# Side-chain substitutions in a minibinder against a GIY-YIG domain

The target is a GIY-YIG domain-containing protein from the Patescibacteria group: MEGCVYILNTANGNKYIGSTINIERRYNEHAAGKVFSTKNKLPVTLIAFRKFSDVREAAMWEKKYKRSHGQLERDLKKGILVLTPQSKLRPDALPAGQSPLGGARP

The starting design is a helical minibinder of 91 residues: NSLSIKEMLFRLIRLMEKRRKEMKKKSKKRDRAIKRLLREVRAAKDDDPDALSNAVDDALDIVSDYFPGDSEVYRAFLELAEAVQEWKKKQ

Predicted structure:
């Protein structure tokens, strides 16, 4: 079962790190205000994602990135995550280094 | 089929409720998230693949955030995820 870790920028400048089995549907739900953890932080912008052949691995890496901004930064620089066009609006539009406690997830 | 997905979501929620009561660490955020998921699944129509798929993604967020070391909850989620993948092939 495939899965995906994804990174959003939220309106307040924070990063949201999540995982999903379908990134297009999940982004649309976030953008429409249907996801509780981000509905009050709209608009959101999808800036990066990482696909996995196993959704269990996506959930593990979501947790790793939430606990370690440094790991996320390294993986972004290495090209392990796919950058979206929206992330290229600024060279420094990559994640702001939010801790899991200060993240966008409940 | 969509009935199977919704039933599996209810079973996962019941397991989350059982396991949270056994955990020493209390979390109001976890408890509220589980209650929201239950309301979402109850409201989802059996033939609404978008609503059910969103509920599955919401369940994954809860499992990932609040049940990282619980093998029963993860196993139940994996069964659900496999069923969702098969269900999507029929859509």
């Amino acid at each position: 079962m495939e899965g995906c870790v994804y990174i959003l920028n939220t309106a307040n400048g924070n990063k949201y790190i999540g995982s999903t089995i379908n990134i297009e549907r999940r982004y649309n739900e976030h953008a429409a205000g249907k996801v509780f953890s981000t509905k009050n932080k709209l608009p959101v912008t999808l800036i990066a994602f990482r696909k996995f052949s196993d959704v269990r691995e996506a959930a593990m890496w979501e947790k790793k990135y939430k606990r370690s901004h440094g790991q996320l930064e390294r993986d972004l620089k290495k090209g392990i995550l796919v950058l979206t066009p929206q992330s290229k609006l600024r060279p420094d539009a990559l994640p702001a280094g939010q801790s899991p406690l200060g993240g966008a997830r409940p | 089929n969509s009935l199977s997905i919704k039933e599996m979501l209810f079973r996962l929620i019941r397991l989350m409720e059982k396991r949270r009561k056994e955990m020493k660490k209390k979390s109001k955020k976890r408890d509220r998230a589980i209650k929201r998921l239950l309301r979402e699944v109850r409201a989802a129509k059996d033939d609404d693949p978008d609503a059910l798929s969103n509920a599955v993604d919401d369940a994954l967020d809860i499992v990932s955030d609040y049940f990282p070391g619980d093998s029963e909850v993860y196993r139940a989620f994996l069964e659900l995820a496999e069923a969702v993948q098969e269900w999507k092939k029929k859509q």

The site on the target comprises helical residues R25, R26, E29, V55, R56, A59 and K63, strand residues S19 and T20, and loop residues M1, I21 and N22. All structures and outcomes here are computed predictions, and none has been measured. The starting design, which the prediction cannot place reliably on the target, is the initial running best.

## The face of binder helices 3 and 4

Step 1 substitutes D to Q at position 57 and K to E at position 88, and computed binding goes up. A defined pose emerges. Q57, in helix 3, hydrogen-bonds to target T20 and lies against T20 and R26, while E88, in helix 4, forms a salt bridge with target R25. An acid plausibly suits that arginine better than lysine does, but the two contributions cannot be separated. Both substitutions enter the running best.

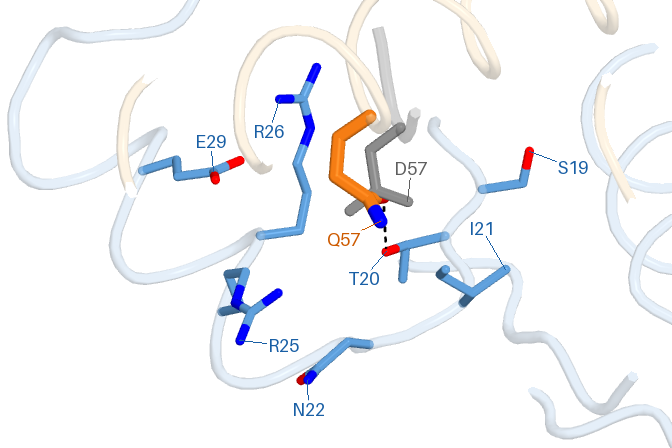
D to Q at position 57 near target T20, R25 and R26, with the old side chain gray, the new one orange and target residues blue. Throughout, dashed lines are the polar contacts of just the one model drawn; the discussion ignores those that don't recur across predictions.

Step 2, Y to H at position 74 in helix 4, is inferior by the score. The tyrosine rests against target R56 and A59, whereas the histidine variant has no reliable placement. The smaller, more polar ring may cover this surface less well.

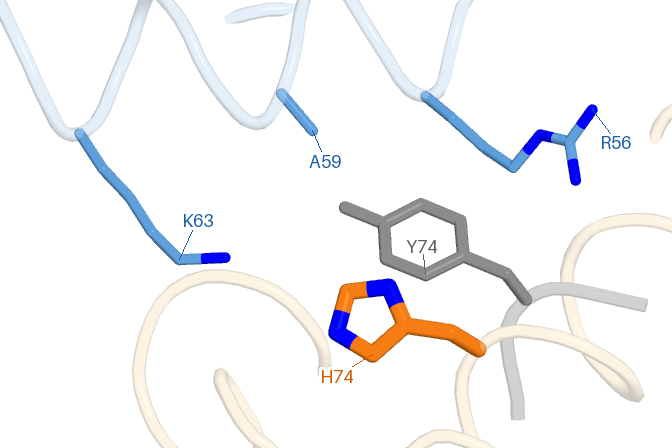
Y to H at position 74, with target R56, A59 and K63.

## Binder positions 60 and 64

In step 3, L to I at position 60 brings a predicted loss. Leucine, in helix 3, fits against target T20 and V55, and its replacement leaves the pose uncertain. Isoleucine is equally hydrophobic but branches nearer the backbone, which suggests that shape matters here.

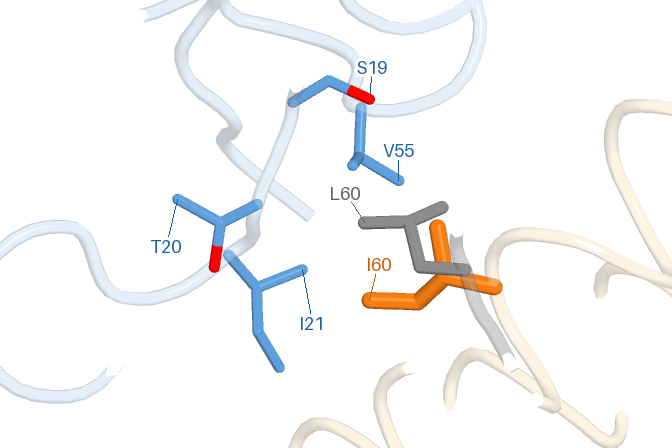
L to I at position 60, with target T20 and V55.

Step 4 combines L to K at position 60 with Y to I at position 74, and computed binding falls sharply. The packing against target T20, V55, R56 and A59 gives way to an unresolved pose. The added charge, the missing aromatic ring or both could be responsible.

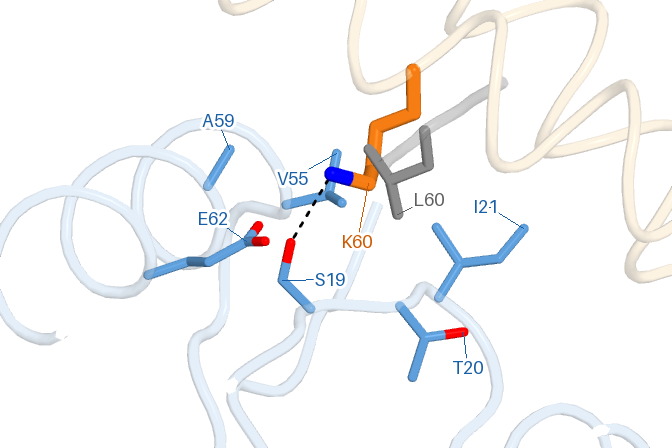
L to K at position 60, with target T20, V55 and E62.

Step 5 substitutes L to P at position 60, for a large predicted loss. Again no dependable pose is found. Proline removes the side chain that reaches target T20 and V55, and it probably distorts helix 3 as well.

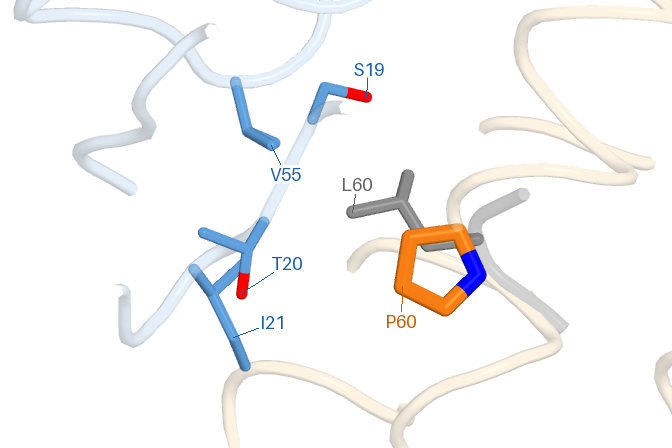
L to P at position 60, laid onto the earlier design's pose, with target T20 and V55.

With S to R at position 64, step 6 is inferior by the score. This helix 3 serine touches target A59 and hydrogen-bonds to E62. Arginine could in principle pair with E62, yet the pose becomes uncertain, perhaps because it is too bulky or is repelled by target K63.

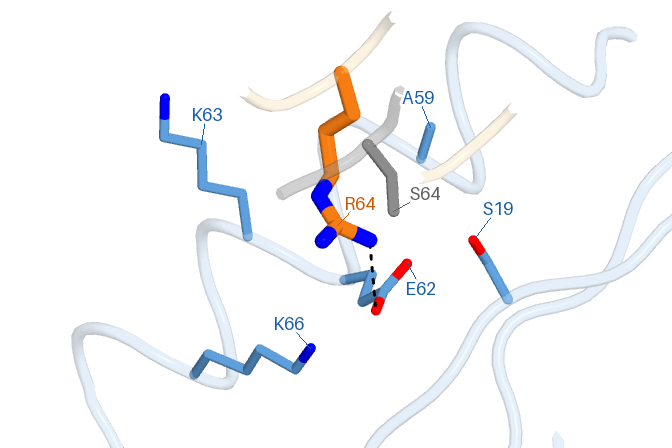
S to R at position 64, with target A59, E62 and K63.

## Binder helices 2 and 4

Step 7, Y to W at position 74, produces a large predicted gain. Tyrosine touches target R56 and A59, while tryptophan touches only R56, so the contacts alone do not explain the result. A broader aromatic ring may lie more favorably against arginine, which would also fit the result with histidine. W74 is carried forward.

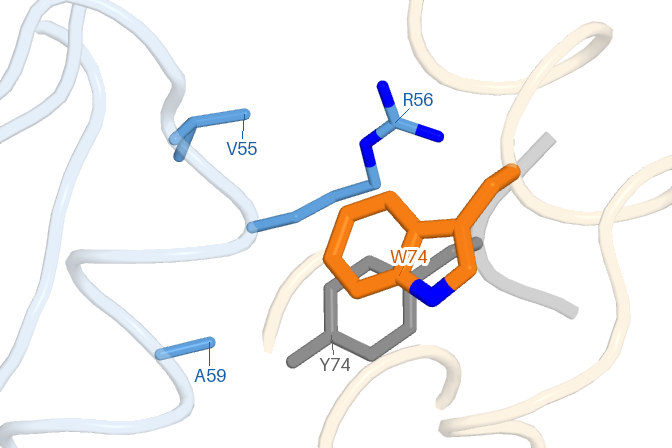
Y to W at position 74, with target V55, R56 and A59.

Step 8 substitutes R to K at position 39 and leaves computed binding essentially unchanged. Neither residue at this helix 2 position makes lasting contact with the target, and the charge is conserved. The running best keeps R39.

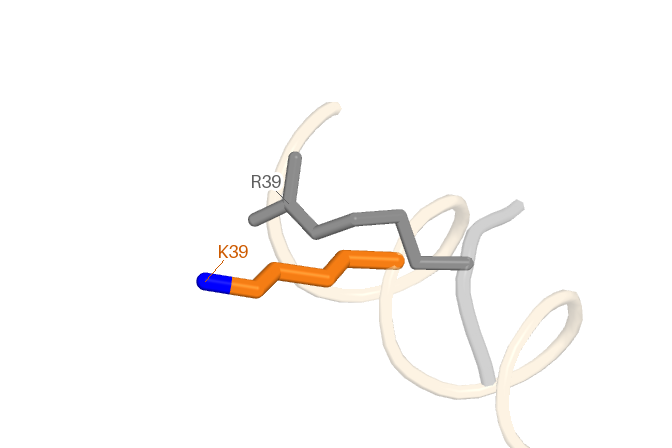
R to K at position 39, with no target residue close enough to be drawn.

In step 9, A to M at position 81 is far inferior by the score. The helix 4 alanine sits against target M1, and methionine reaches I21 as well. Elsewhere, binder S53 gains a hydrogen bond to target E29 and binder D61 a salt bridge with R26, while binder D65 approaches the like-charged E62. These shifts suggest that the larger side chain displaces the binder from a closer fit.

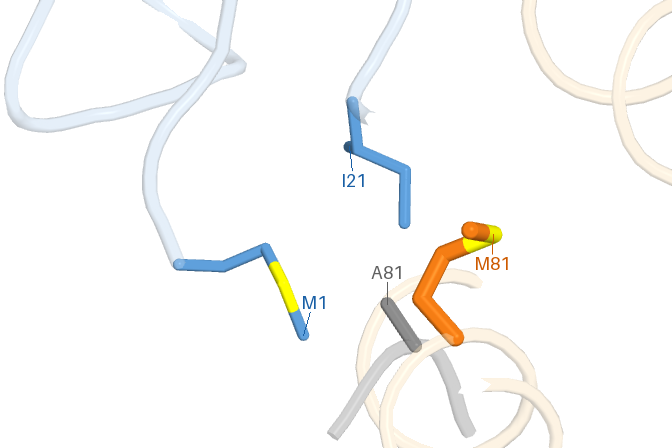
A to M at position 81, with target M1 and I21.

## Around target T20, M1 and K63

Step 10 pairs Q to L at position 57 with A to E at position 81, and the predicted loss is large. Leucine lies against target I21, R25 and R26 but cannot make glutamine's hydrogen bonds to T20 and the S19 backbone. E81, like methionine, extends beyond M1 to I21. New contacts appear, including a salt bridge from binder D58 to target R26, but binder E82 and Q85 leave M1, and S64 loses its backbone hydrogen bond to target K63. Either substitution could drive this rearrangement.

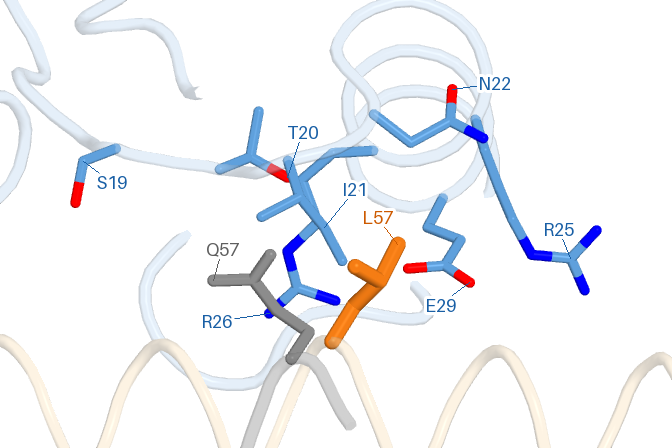
Q to L at position 57, with target S19, T20, I21, R25 and R26.

Computed binding drops steeply in step 11, which substitutes L to A at position 60 and Q to N at position 85. Alanine no longer reaches target T20 and V55, whereas the helix 4 asparagine still touches M1. The missing leucine is the likelier cause, although this step does not isolate it.

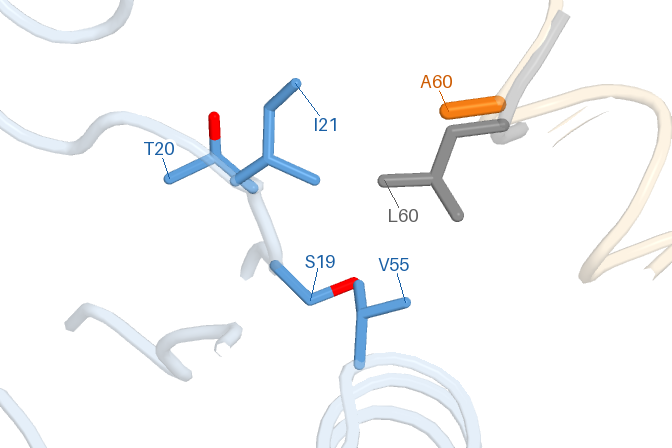
L to A at position 60, with target T20 and V55.

Step 12, D to E at position 65 in helix 3, is about level by the score. Both acids merely graze target K63. A salt bridge appears between binder D61 and target R26 without evident benefit, and D65 is retained.

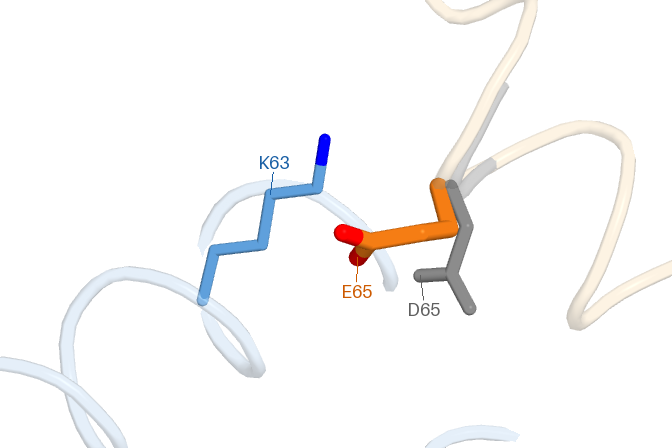
D to E at position 65, with target K63.

Step 13 substitutes L to Q at position 60, and computed binding goes down markedly. Glutamine stays against target T20 and hydrogen-bonds to the backbone of S19 and I21, but it abandons V55. Binder Q57 also loses its packing against T20, and S64 its backbone hydrogen bond to K63. The new polar bonds apparently cannot replace leucine's hydrophobic fit.

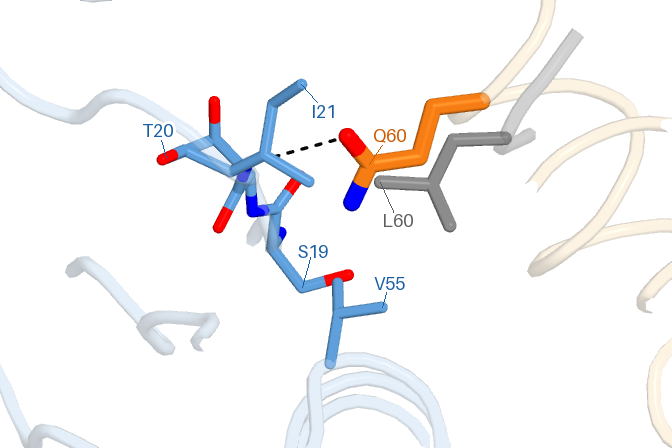
L to Q at position 60, with target S19, T20, I21 and V55.

## Around target R25 and M1

A predicted loss follows S to D at position 53 in step 14. Like the helix 3 serine, aspartate lies against target R25, and it adds a salt bridge there. It also sits close to target E29, and that repulsion may outweigh the attraction.

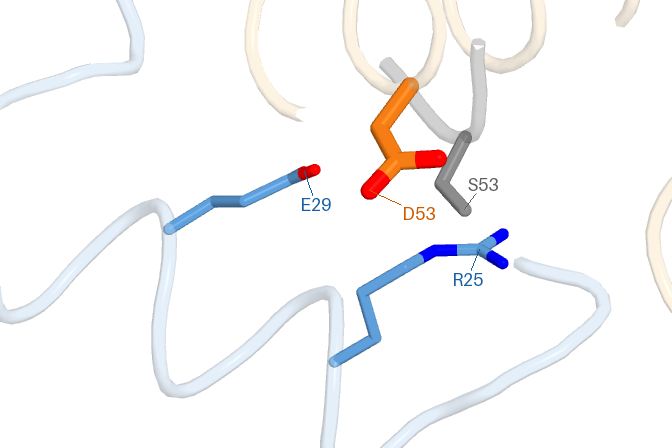
S to D at position 53, with target R25 and E29.

Step 15, P to V at position 49 in helix 3, is superior by the score. Proline has no persistent target contact, and valine only brushes R25. However, binder D50 now forms a salt bridge with target R25, and Q85 hydrogen-bonds to the backbone of target I21. The benefit is probably indirect, perhaps through a small adjustment of the helix. V49 joins the running best.

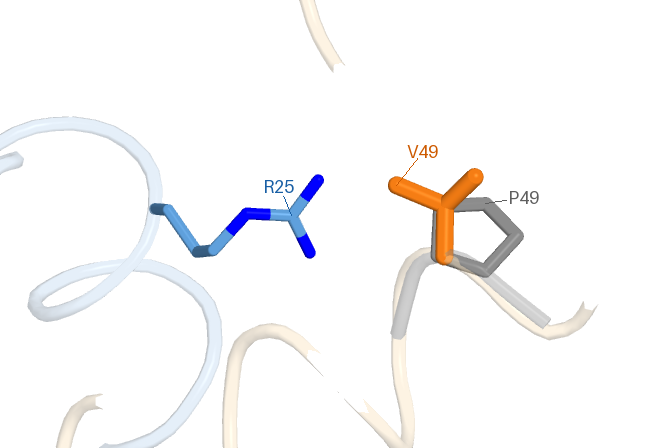
P to V at position 49, with target R25.

Step 16 substitutes E to Y at position 82 and E to P at position 88, both in helix 4, and computed binding goes down. Tyrosine keeps the contact with target M1 and adds a hydrogen bond to its backbone, while binder F77 meets target I21. Proline forfeits the salt bridge with R25 and may disturb the helix, and Q85 loses its hydrogen bond to I21. The effect of tyrosine alone remains unknown.

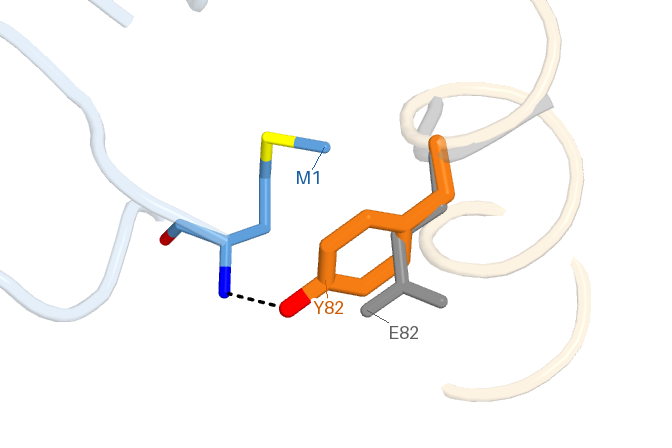
E to Y at position 82, with target M1.

## The interface as a whole

The overall best design comes from step 15 and carries V49, Q57, W74 and E88: NSLSIKEMLFRLIRLMEKRRKEMKKKSKKRDRAIKRLLREVRAAKDDDVDALSNAVQDALDIVSDYFPGDSEVWRAFLELAEAVQEWEKKQ

It is far superior to the starting design by the score, and its interface is predicted with confidence.

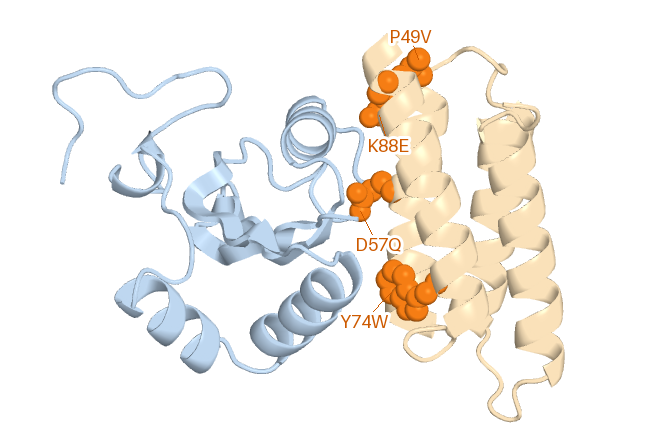
The whole final complex, with the target pale blue, the binder pale orange and the side chains that differ from the start as orange spheres.

The predictions favor a binder that meets this target through helices 3 and 4. The clearest preferences are leucine at position 60, against target T20 and V55, and a large aromatic, tryptophan, at position 74, against R56. Glutamine at 57 supplies hydrogen bonds to S19 and T20, although it is never varied alone. Acids at 50 and 88 pair with target R25, and another at 61 pairs with R26. Binder L78, A81, E82 and Q85 surround target M1, with a small residue preferred at 81. Serine is favored over the alternatives tried at 53 and 64, and valine over proline at 49.

The same predictions argue against changing the shape or polarity of L60, shrinking the ring at 74, adding bulk at 81, placing arginine at 64, or putting an acid at 53 beside target E29. An extra hydrogen bond or salt bridge does not assure a predicted gain when it displaces existing packing or brings like charges together.